Target, a fimbrial-type adhesion domain-containing protein from Enterobacterales: MKTWKLGRLATLCCLIAASPYSLASDGGTTTLTISGNIIEPDCEINNNQQIMVDFGEVLTTRIDGSNYETPIVYTLKCKDLIRNTLKINLKGNGAPFNSQLFSTDVTGLGIKVYGASKTTIVPNTGALSFTYAENNPPALYAVPVKQTNVSLPNGTFNGSATMVFSYQ

Starting minibinder, 78 residues: DLTQQQLEYYEALLKALEGPRNAQLVIQVFRDDPDEKNIENFLRLFREKLEKDPEYKKKTEKYLPELEEIYKEIKAKN

Computed backbone of the complex, before any changes:
């Protein structure tokens, strides 16, 4: 019997900032939700669960492009690969003020995603190449980035992206 | 004996333990994909960091008992 269904209790901020989780009120909780897509390699991303990135309580005045860097915790299981050389793309809306960032529901606030080598995965066009190994997906990180000289509202912010795996 | 990619992955998980909600995701990784060597490697690195970094220890040592229980459960099935 499968007991994995309880692991997806995190904020499914799939659409609306008005999730029941945000009703906890004090201090904003900020998330990036990543959905997986598989193209060609037969891979299971995060046990077919959404990937949640929780930046925690973010003080907008402390967003400097490095504060609140958060690892993207996920699993990758691929089978029947023709070869082990794969790449990751991330699909989603680019932030209007900086197309290298994923947009959020807050104007002037985006999310940068990158690998361990600090290689930015630009929305839609960026790629991270890696060699597949079981229980060893490439390390990924997300960090909020704000537009310069903009005062951001207090509260939560949320973004979304789709993770896509393919052969190199 | 760990590859650079393995070290980078475990370092990402160690950093994620510093956030309470992210820590639960890390714990769930080891529950959902039980693998003795994987959790053994992680625990070794985790204990090393706890010993060397007092600030990290304050934030994260509370997760060690649950991760050790998961490891014991995996070993008992092998």
């Amino acid at each position: 019997m499968k007991t994995w269904k309880l692991g997806r209790l995190a904020t499914l901020c799939c659409l609306i900032a008005a999730s029941p989780y945000s009703l906890a009120s004090d201090g904003g909780t900020t998330t990036l939700t990543i959905s997986g897509n598989i193209i060609e390699p037969d891979c299971e991303i995060n046990n077919n669960q959404q990937i949640m990135v929780d930046f925690g309580e973010v003080l907008t005045t402390r967003i400097d492009g490095s504060n609140y860097e958060t690892p993207i915790v996920y699993t990758l299981k691929c089978k029947d690969l023709i070869r082990n050389t794969l790449k990751i793309n991330l699909k989603g809306n680019g932030a209007p003020f900086n197309s290298q960032l994923f947009s959020t529901d807050v104007t002037g606030l985006g999310i940068k995603v990158y690998g361990a080598s600090k290689t930015t995965i630009v929305p839609n066009t960026g790629a991270l190449s890696f060699t597949y190994a079981e229980n060893n997906p490439p390390a990924l990180y997300a960090v909020p980035v704000k537009q310069t000289n903009v005062s951001l509202p207090n509260g939560t912010f949320n973004g979304s992206a789709t993770m896509v795996f393919s052969y190199q | 004996d760990l590859t650079q990619q393995q070290l980078e992955y475990y370092e990402a998980l160690l950093k994620a333990l510093e956030g309470p909600r992210n820590a639960q995701l890390v714990i769930q990784v080891f529950r959902d994909d039980p693998d003795e060597k994987n959790i053994e490697n992680f625990l070794r690195l985790f204990r090393e960091k706890l010993e060397k970094d007092p600030e990290y220890k304050k934030k994260t040592e509370k997760y060690l008992p649950e991760l050790e229980e998961i490891y014991k459960e995996i070993k008992a099935k092998n």

The site spans target strands and loops. Binder helix 1 runs from target T131, N136 and P137 past Y141 to P71 and E69. Helix 2 lies against target D54, M52, V73 and T75, while the following loop and helix 3 reach target N47, K77 and N135. All structures and outcomes here are computed predictions, not verified by measurement. Each design is built on and compared with the reference, meaning the best design so far. Replacements are always in the binder.

The first design is Y9E, at a helix 1 tyrosine that rests against target N136 and P137. Y9E — predicted call: far worse. The model cannot place this binder with confidence, so the start remains the reference. A likely reason is that a carboxylate is costly to strip of water against a loop that offers no countercharge.

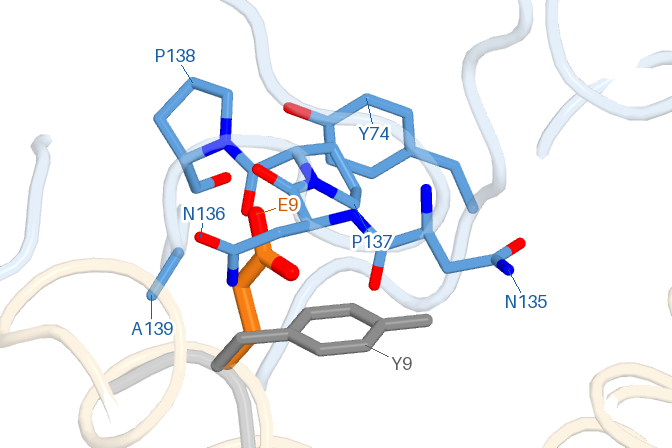
Y9E on the reference pose near target N136 and P137, with the old side chain gray, the new one orange and target residues blue. Dashes in these pictures mark polar contacts in a single prediction; some don't hold up in repeat predictions, and the text doesn't count them.

R21K+Q28K changes helix 2, where R21 touches target T29 and forms a salt bridge with target D54, and Q28 has no lasting partner. From what the model says, R21K+Q28K likely enhances binding greatly, and it becomes the reference. K21 stays against target D54, while K28 gains a hydrogen bond to target Q49. Adding a polar contact while keeping a positive charge beside the aspartate may explain the gain, though neither replacement can be credited alone.

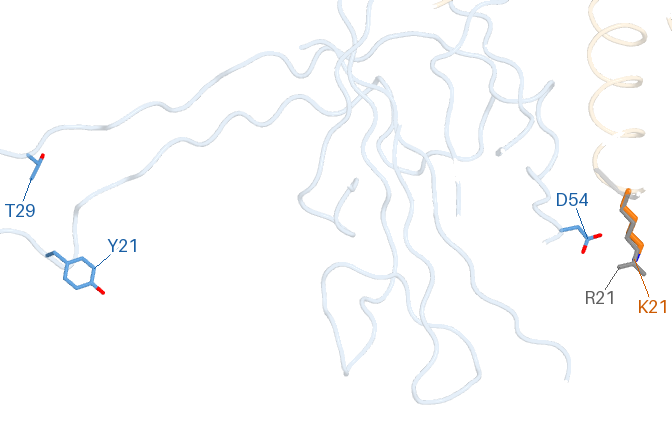
R21K with target Y21, T29 and D54.

K28R exchanges the lysine bonded to target Q49 for arginine. The predicted effect of K28R on binding is strongly negative. The binder shifts, R28 only grazes target Y167, and helix 1 loses the contacts of Q6 with target N136 and the packing of K15 against target E69. Since the charge is unchanged, the size or bonding geometry of the guanidinium group may be responsible. K28 stays.

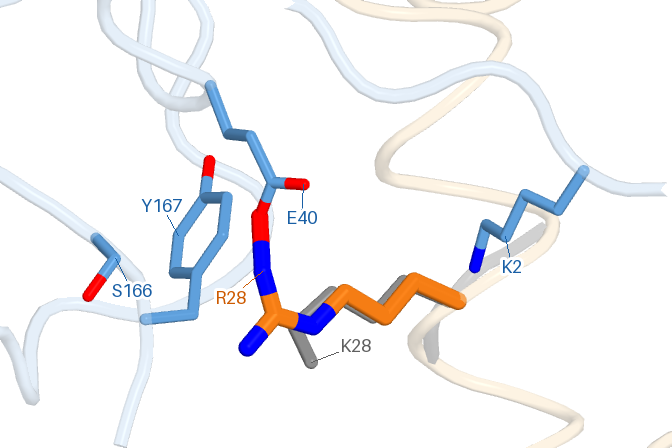
K28R in the variant's pose, with target K2, E40, S166 and Y167.

L25H replaces a helix 2 leucine that leans on target V73. After L25H, the computed affinity for the target is higher. H25 touches both M52 and V73 of the target, and binder N22 settles against target D54, although binder Q5 gives up a hydrogen bond to target N136. The flat imidazole may fit this patch better than branched leucine. The reference now carries R21K+L25H+Q28K.

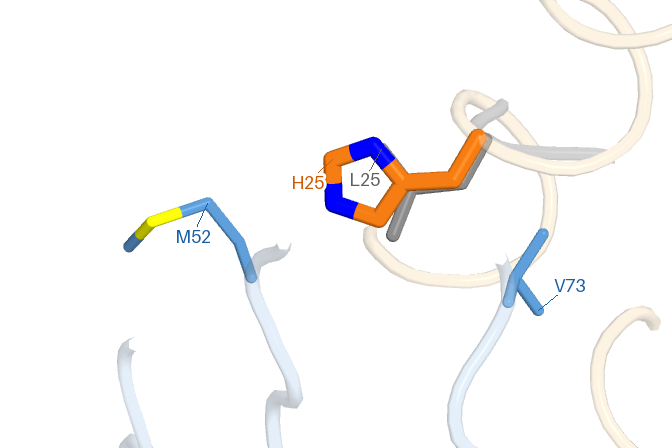
L25H beside target M52 and V73.

D35L+N38H alters two partners of target N135. Loop residue D35 hydrogen-bonds to it, close to the like charge of target E134, and N38 touches it from helix 3. Against the reference, the D35L+N38H variant loses heavily on predicted affinity. No reliable pose emerges, and the pair is dropped. Leucine removes the repulsion but cannot hydrogen-bond, which may be a poor trade at this polar loop, though this design does not separate the replacements.

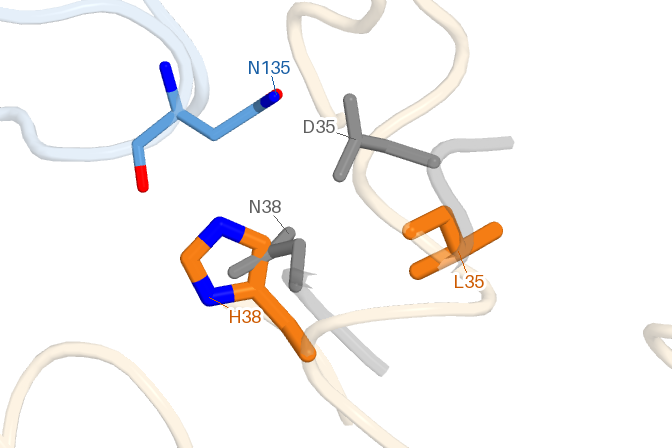
D35L+N38H on the reference pose, beside target N135.

Next is Q5H+D35N. Q5 in helix 1 hydrogen-bonds to the backbone of target T131 and N136, and D35 bonds to target N135. Q5H+D35N — predicted call: no real difference. H5 keeps only its own backbone bond to target N136. N35 touches target N135 without bonding, as binder Y9 now does too. Relief from the repulsion with target E134 may offset the lost bonds. The reference is unchanged.

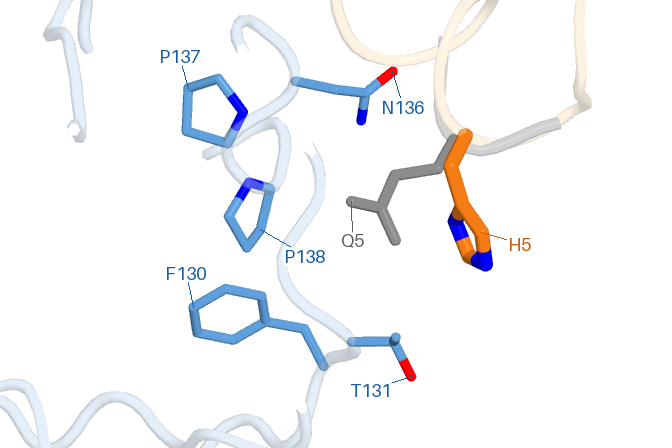
Q5H among target F130, T131, N136, P137 and P138.

N38H is now made alone, at the helix 3 contact with target N135. From what the model says, N38H likely has little effect on binding, and it is not kept. Histidine holds the same contact, and binder Y9 gains a hydrogen bond to the backbone of target Y74. The earlier loss with D35L+N38H therefore probably comes from the leucine or from the combination.

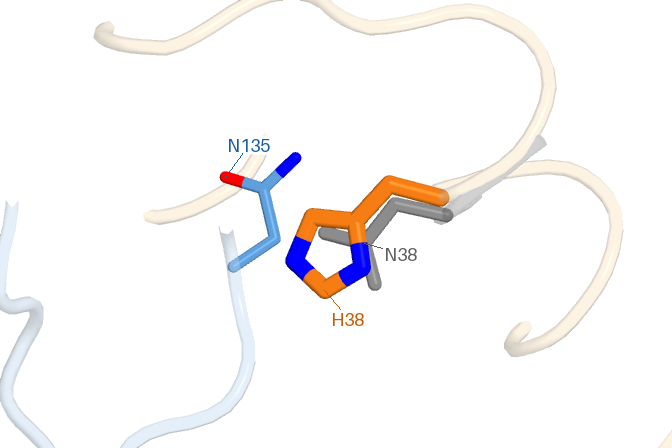
N38H next to target N135.

Y9S+K28S shortens both the tyrosine lying on target P137 and the lysine, which in this reference only brushes target Q49. The modelled effect of Y9S+K28S on binding is about neutral, so the reference stands. S9 touches target N136 and bonds to the backbone of target P137, while S28 has no stable contact. Binder Q5 and Q6 rearrange their contacts with target N136. The new bond may compensate for the missing ring, and neither original side chain seems indispensable here.

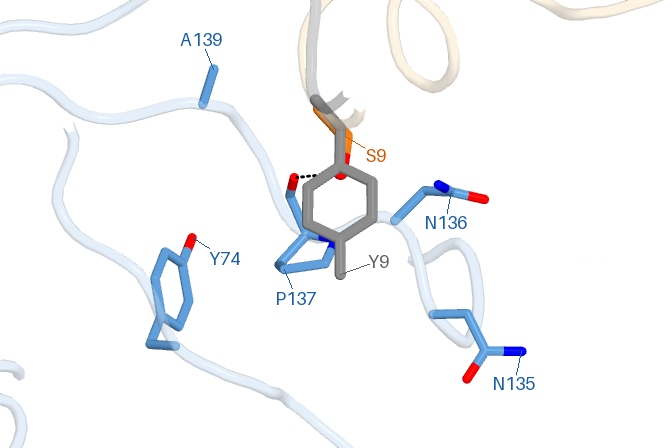
Y9S with target Y74, N135, N136, P137 and A139.

L13H+V29W replaces the helix 1 leucine on target V73 and the helix 2 valine on target T75. After L13H+V29W, the expected affinity is lower, and both are discarded. The new residues keep those partners and binder Y9 bonds to the backbone of target Y74, but binder N38 leaves target N135, and binder D35 moves away from target E134. Tryptophan's bulk may lift that end of the binder, or histidine may suit this nonpolar spot less well than leucine.

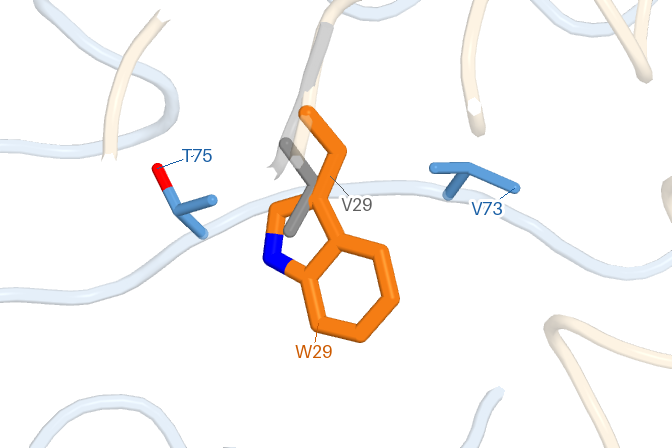
V29W beside target V73 and T75.

Q6F+Y9T changes helix 1, where the backbone of Q6 bonds to target N136 and Y9 lies on target P137. Against the reference, the Q6F+Y9T variant loses on modelled affinity and is set aside. F6 rests on target N136, and T9 bonds to that residue and to the backbone of target P137. Farther away, binder D33 gains a bond to target T75, while binder D35 loses its bond to target N135. The contacts, mostly gains, do not readily explain the decline.

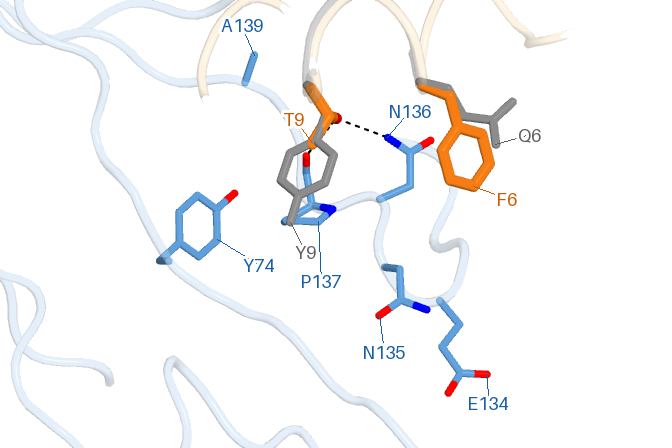
Q6F+Y9T near target E134, N135, N136 and P137.

D32N removes the charge from a helix 2 residue that hardly reaches target N47. D32N — predicted call: essentially no difference. N32 is just as peripheral, and binder Y9 picks up the backbone bond to target Y74. Charge probably matters little at the rim of the site, and D32 stays.

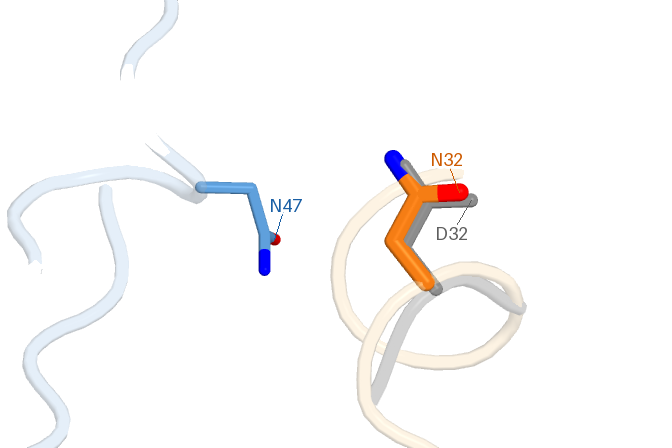
D32N near target N47.

E8W puts a large aromatic ring in place of the helix 1 glutamate touching target A116. From what the model says, E8W likely leaves binding about as it is. W8 meets the same alanine and finds no further partner, so its extra surface apparently goes unused. It is not carried forward.

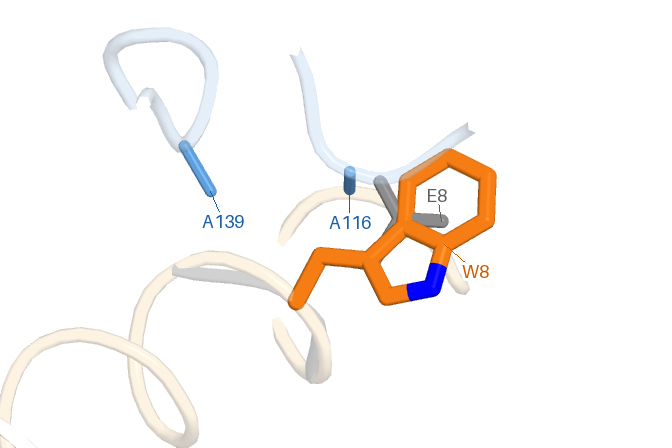
E8W with target A116 and A139.

A16Q lengthens the helix 1 alanine that sits against target P71. The computed effect of A16Q on binding is strongly negative. The model finds no trustworthy arrangement of the complex. The helix probably approaches the proline closely enough to admit a methyl group but not a long polar side chain. A16 stays.

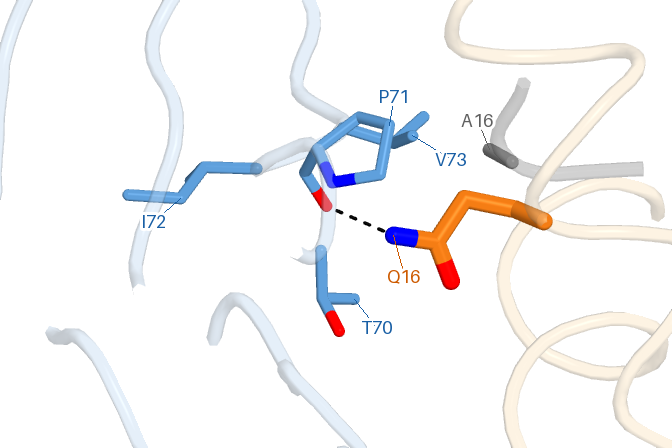
A16Q with target T70, P71, I72 and V73.

Y9R replaces the ring on target P137 with a long, positively charged side chain. After Y9R, the predicted affinity is far lower, and the binder has no dependable pose. Both charges have now fared badly here, whereas serine is tolerated alongside K28S. This suggests that introducing a charge matters more than losing the ring. Y9 is retained.

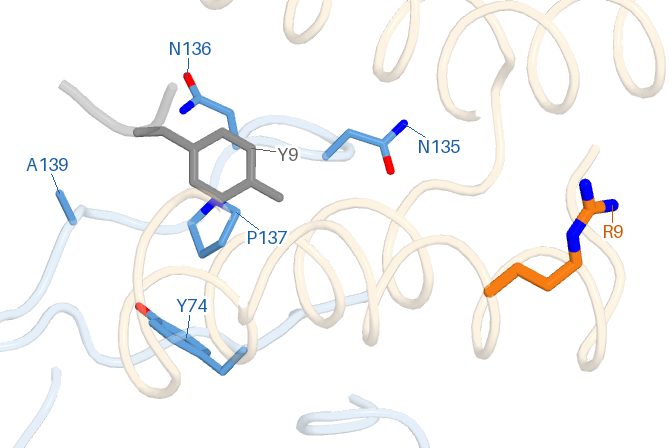
Y9R on the reference pose, near target Y74, N136 and P137.

A12F+K15N alters neighboring turns of helix 1. A12 touches target Y141, while K15 lies along target P71 and forms a salt bridge with target E69. Against the reference, the A12F+K15N variant loses on computed affinity by a wide margin. F12 spreads over target P71, V73, A139 and Y141, but N15 holds nothing steadily. Binder Y9 and N22 gain contacts, while binder Q5 and Q6 lose bonds to target N136 and binder E8 leaves target A116. The ring may displace the helix, and the loss of the lysine's contacts may add to the cost. Neither replacement is kept.

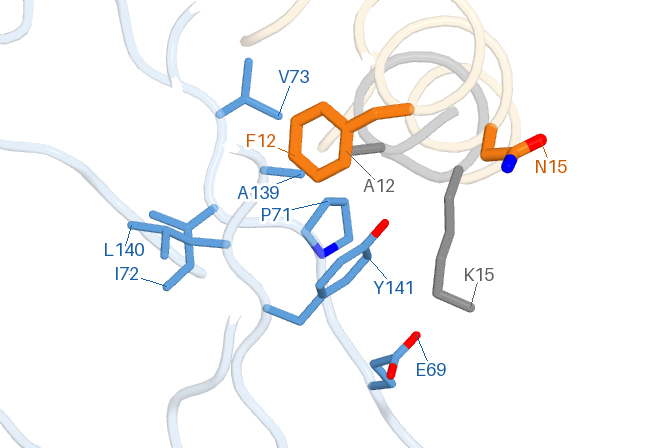
A12F+K15N with target E69, P71, V73, A139 and Y141.

K15F+D33N neutralizes two residues in salt bridges: K15, paired with target E69, and loop residue D33, paired with target K77 and also bonded to target N47. K15F+D33N — predicted call: about the same. F15 lies across target E69, P71 and Y141. N33 keeps the bond to target N47 and touches target T75, and binder Y9 bonds to the backbone of target Y74. The added contacts plausibly make up for the missing charge pairs. The reference holds.

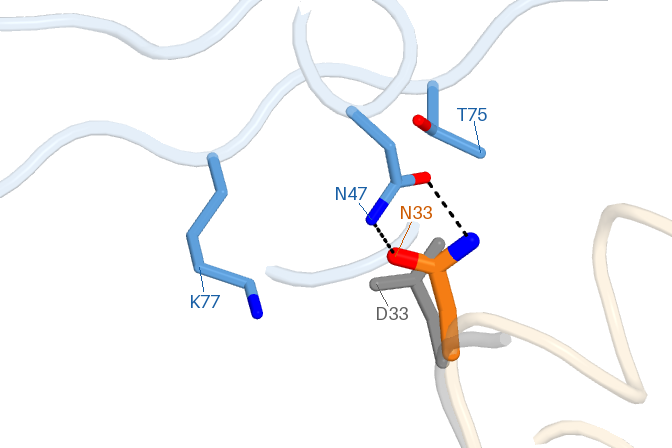
D33N among target N47, T75 and K77.

K15M+N22H replaces the same lysine together with N22, which reaches from helix 2 to hydrogen-bond with the backbone of target D54. From what the model says, K15M+N22H likely diminishes binding sharply, and it is dropped. The pose is too uncertain for contacts to be read. Since an uncharged residue is tolerated at position 15 in K15F+D33N, suspicion falls on histidine failing to reproduce asparagine's bond, but no variant isolates it.

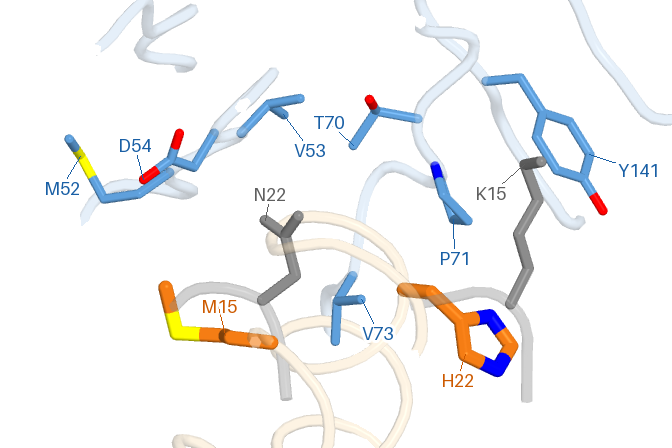
K15M+N22H on the reference pose, near target M52, D54, P71 and Y141.

T3S+D32E makes conservative changes to loop residue T3, which skims target N136, and to D32, which skims target N47. The predicted effect of T3S+D32E on binding is roughly neutral. S3 remains marginal, while the longer E32 forms a hydrogen bond to target Q49. A bond at the rim may gain little over bonding to water. The reference is unchanged.

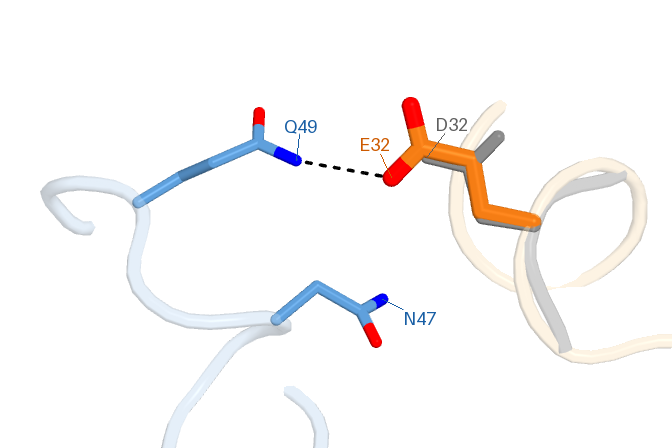
D32E beside target N47 and Q49.

The best design overall is R21K+L25H+Q28K, with a confidently modelled interface and far better predicted binding than the start. Its sequence is: DLTQQQLEYYEALLKALEGPKNAQHVIKVFRDDPDEKNIENFLRLFREKLEKDPEYKKKTEKYLPELEEIYKEIKAKN

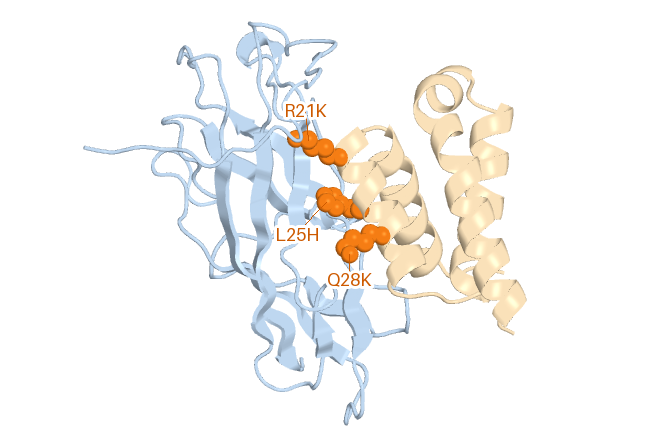
The whole final complex, with the target pale blue, the binder pale orange and the side chains of R21K+L25H+Q28K as orange spheres.

The predictions favor a binder that lays two helices closely over target P71, V73, T75 and Y141. That means small side chains at binder positions 12 and 16, and moderate aliphatic ones at 13, 26 and 29, although 26 is never varied and 12, 13 and 29 change only in pairs. Histidine at 25, spanning target M52 and V73, is the one replacement shown to improve the prediction alone. Lysines at 21 and 28 are favored as a pair. In the final model K21 forms a salt bridge with target D54, while K28 makes little contact.

Around this center, the predictions favor hydrogen-bonding side chains: binder N22 for the backbone of target D54, aspartate or asparagine at 33 for target N47, and a small polar residue at 35 for target N135. Position 9 appears to need an uncharged residue against target P137. Position 15 suits a side chain that reaches target E69 and P71, whether lysine or phenylalanine. Binder positions 3, 5, 8, 32 and 38 accept the replacements tried, without predicted gain.

The model argues against a charge at position 9, a long side chain at 16 and arginine at 28. On the weaker evidence of paired replacements, it also disfavors large aromatics at 6, 12 and 29, histidine at 13 or 22, and leucine at 35. Extra contacts at one position do not ensure better predicted binding, especially when contacts elsewhere are lost.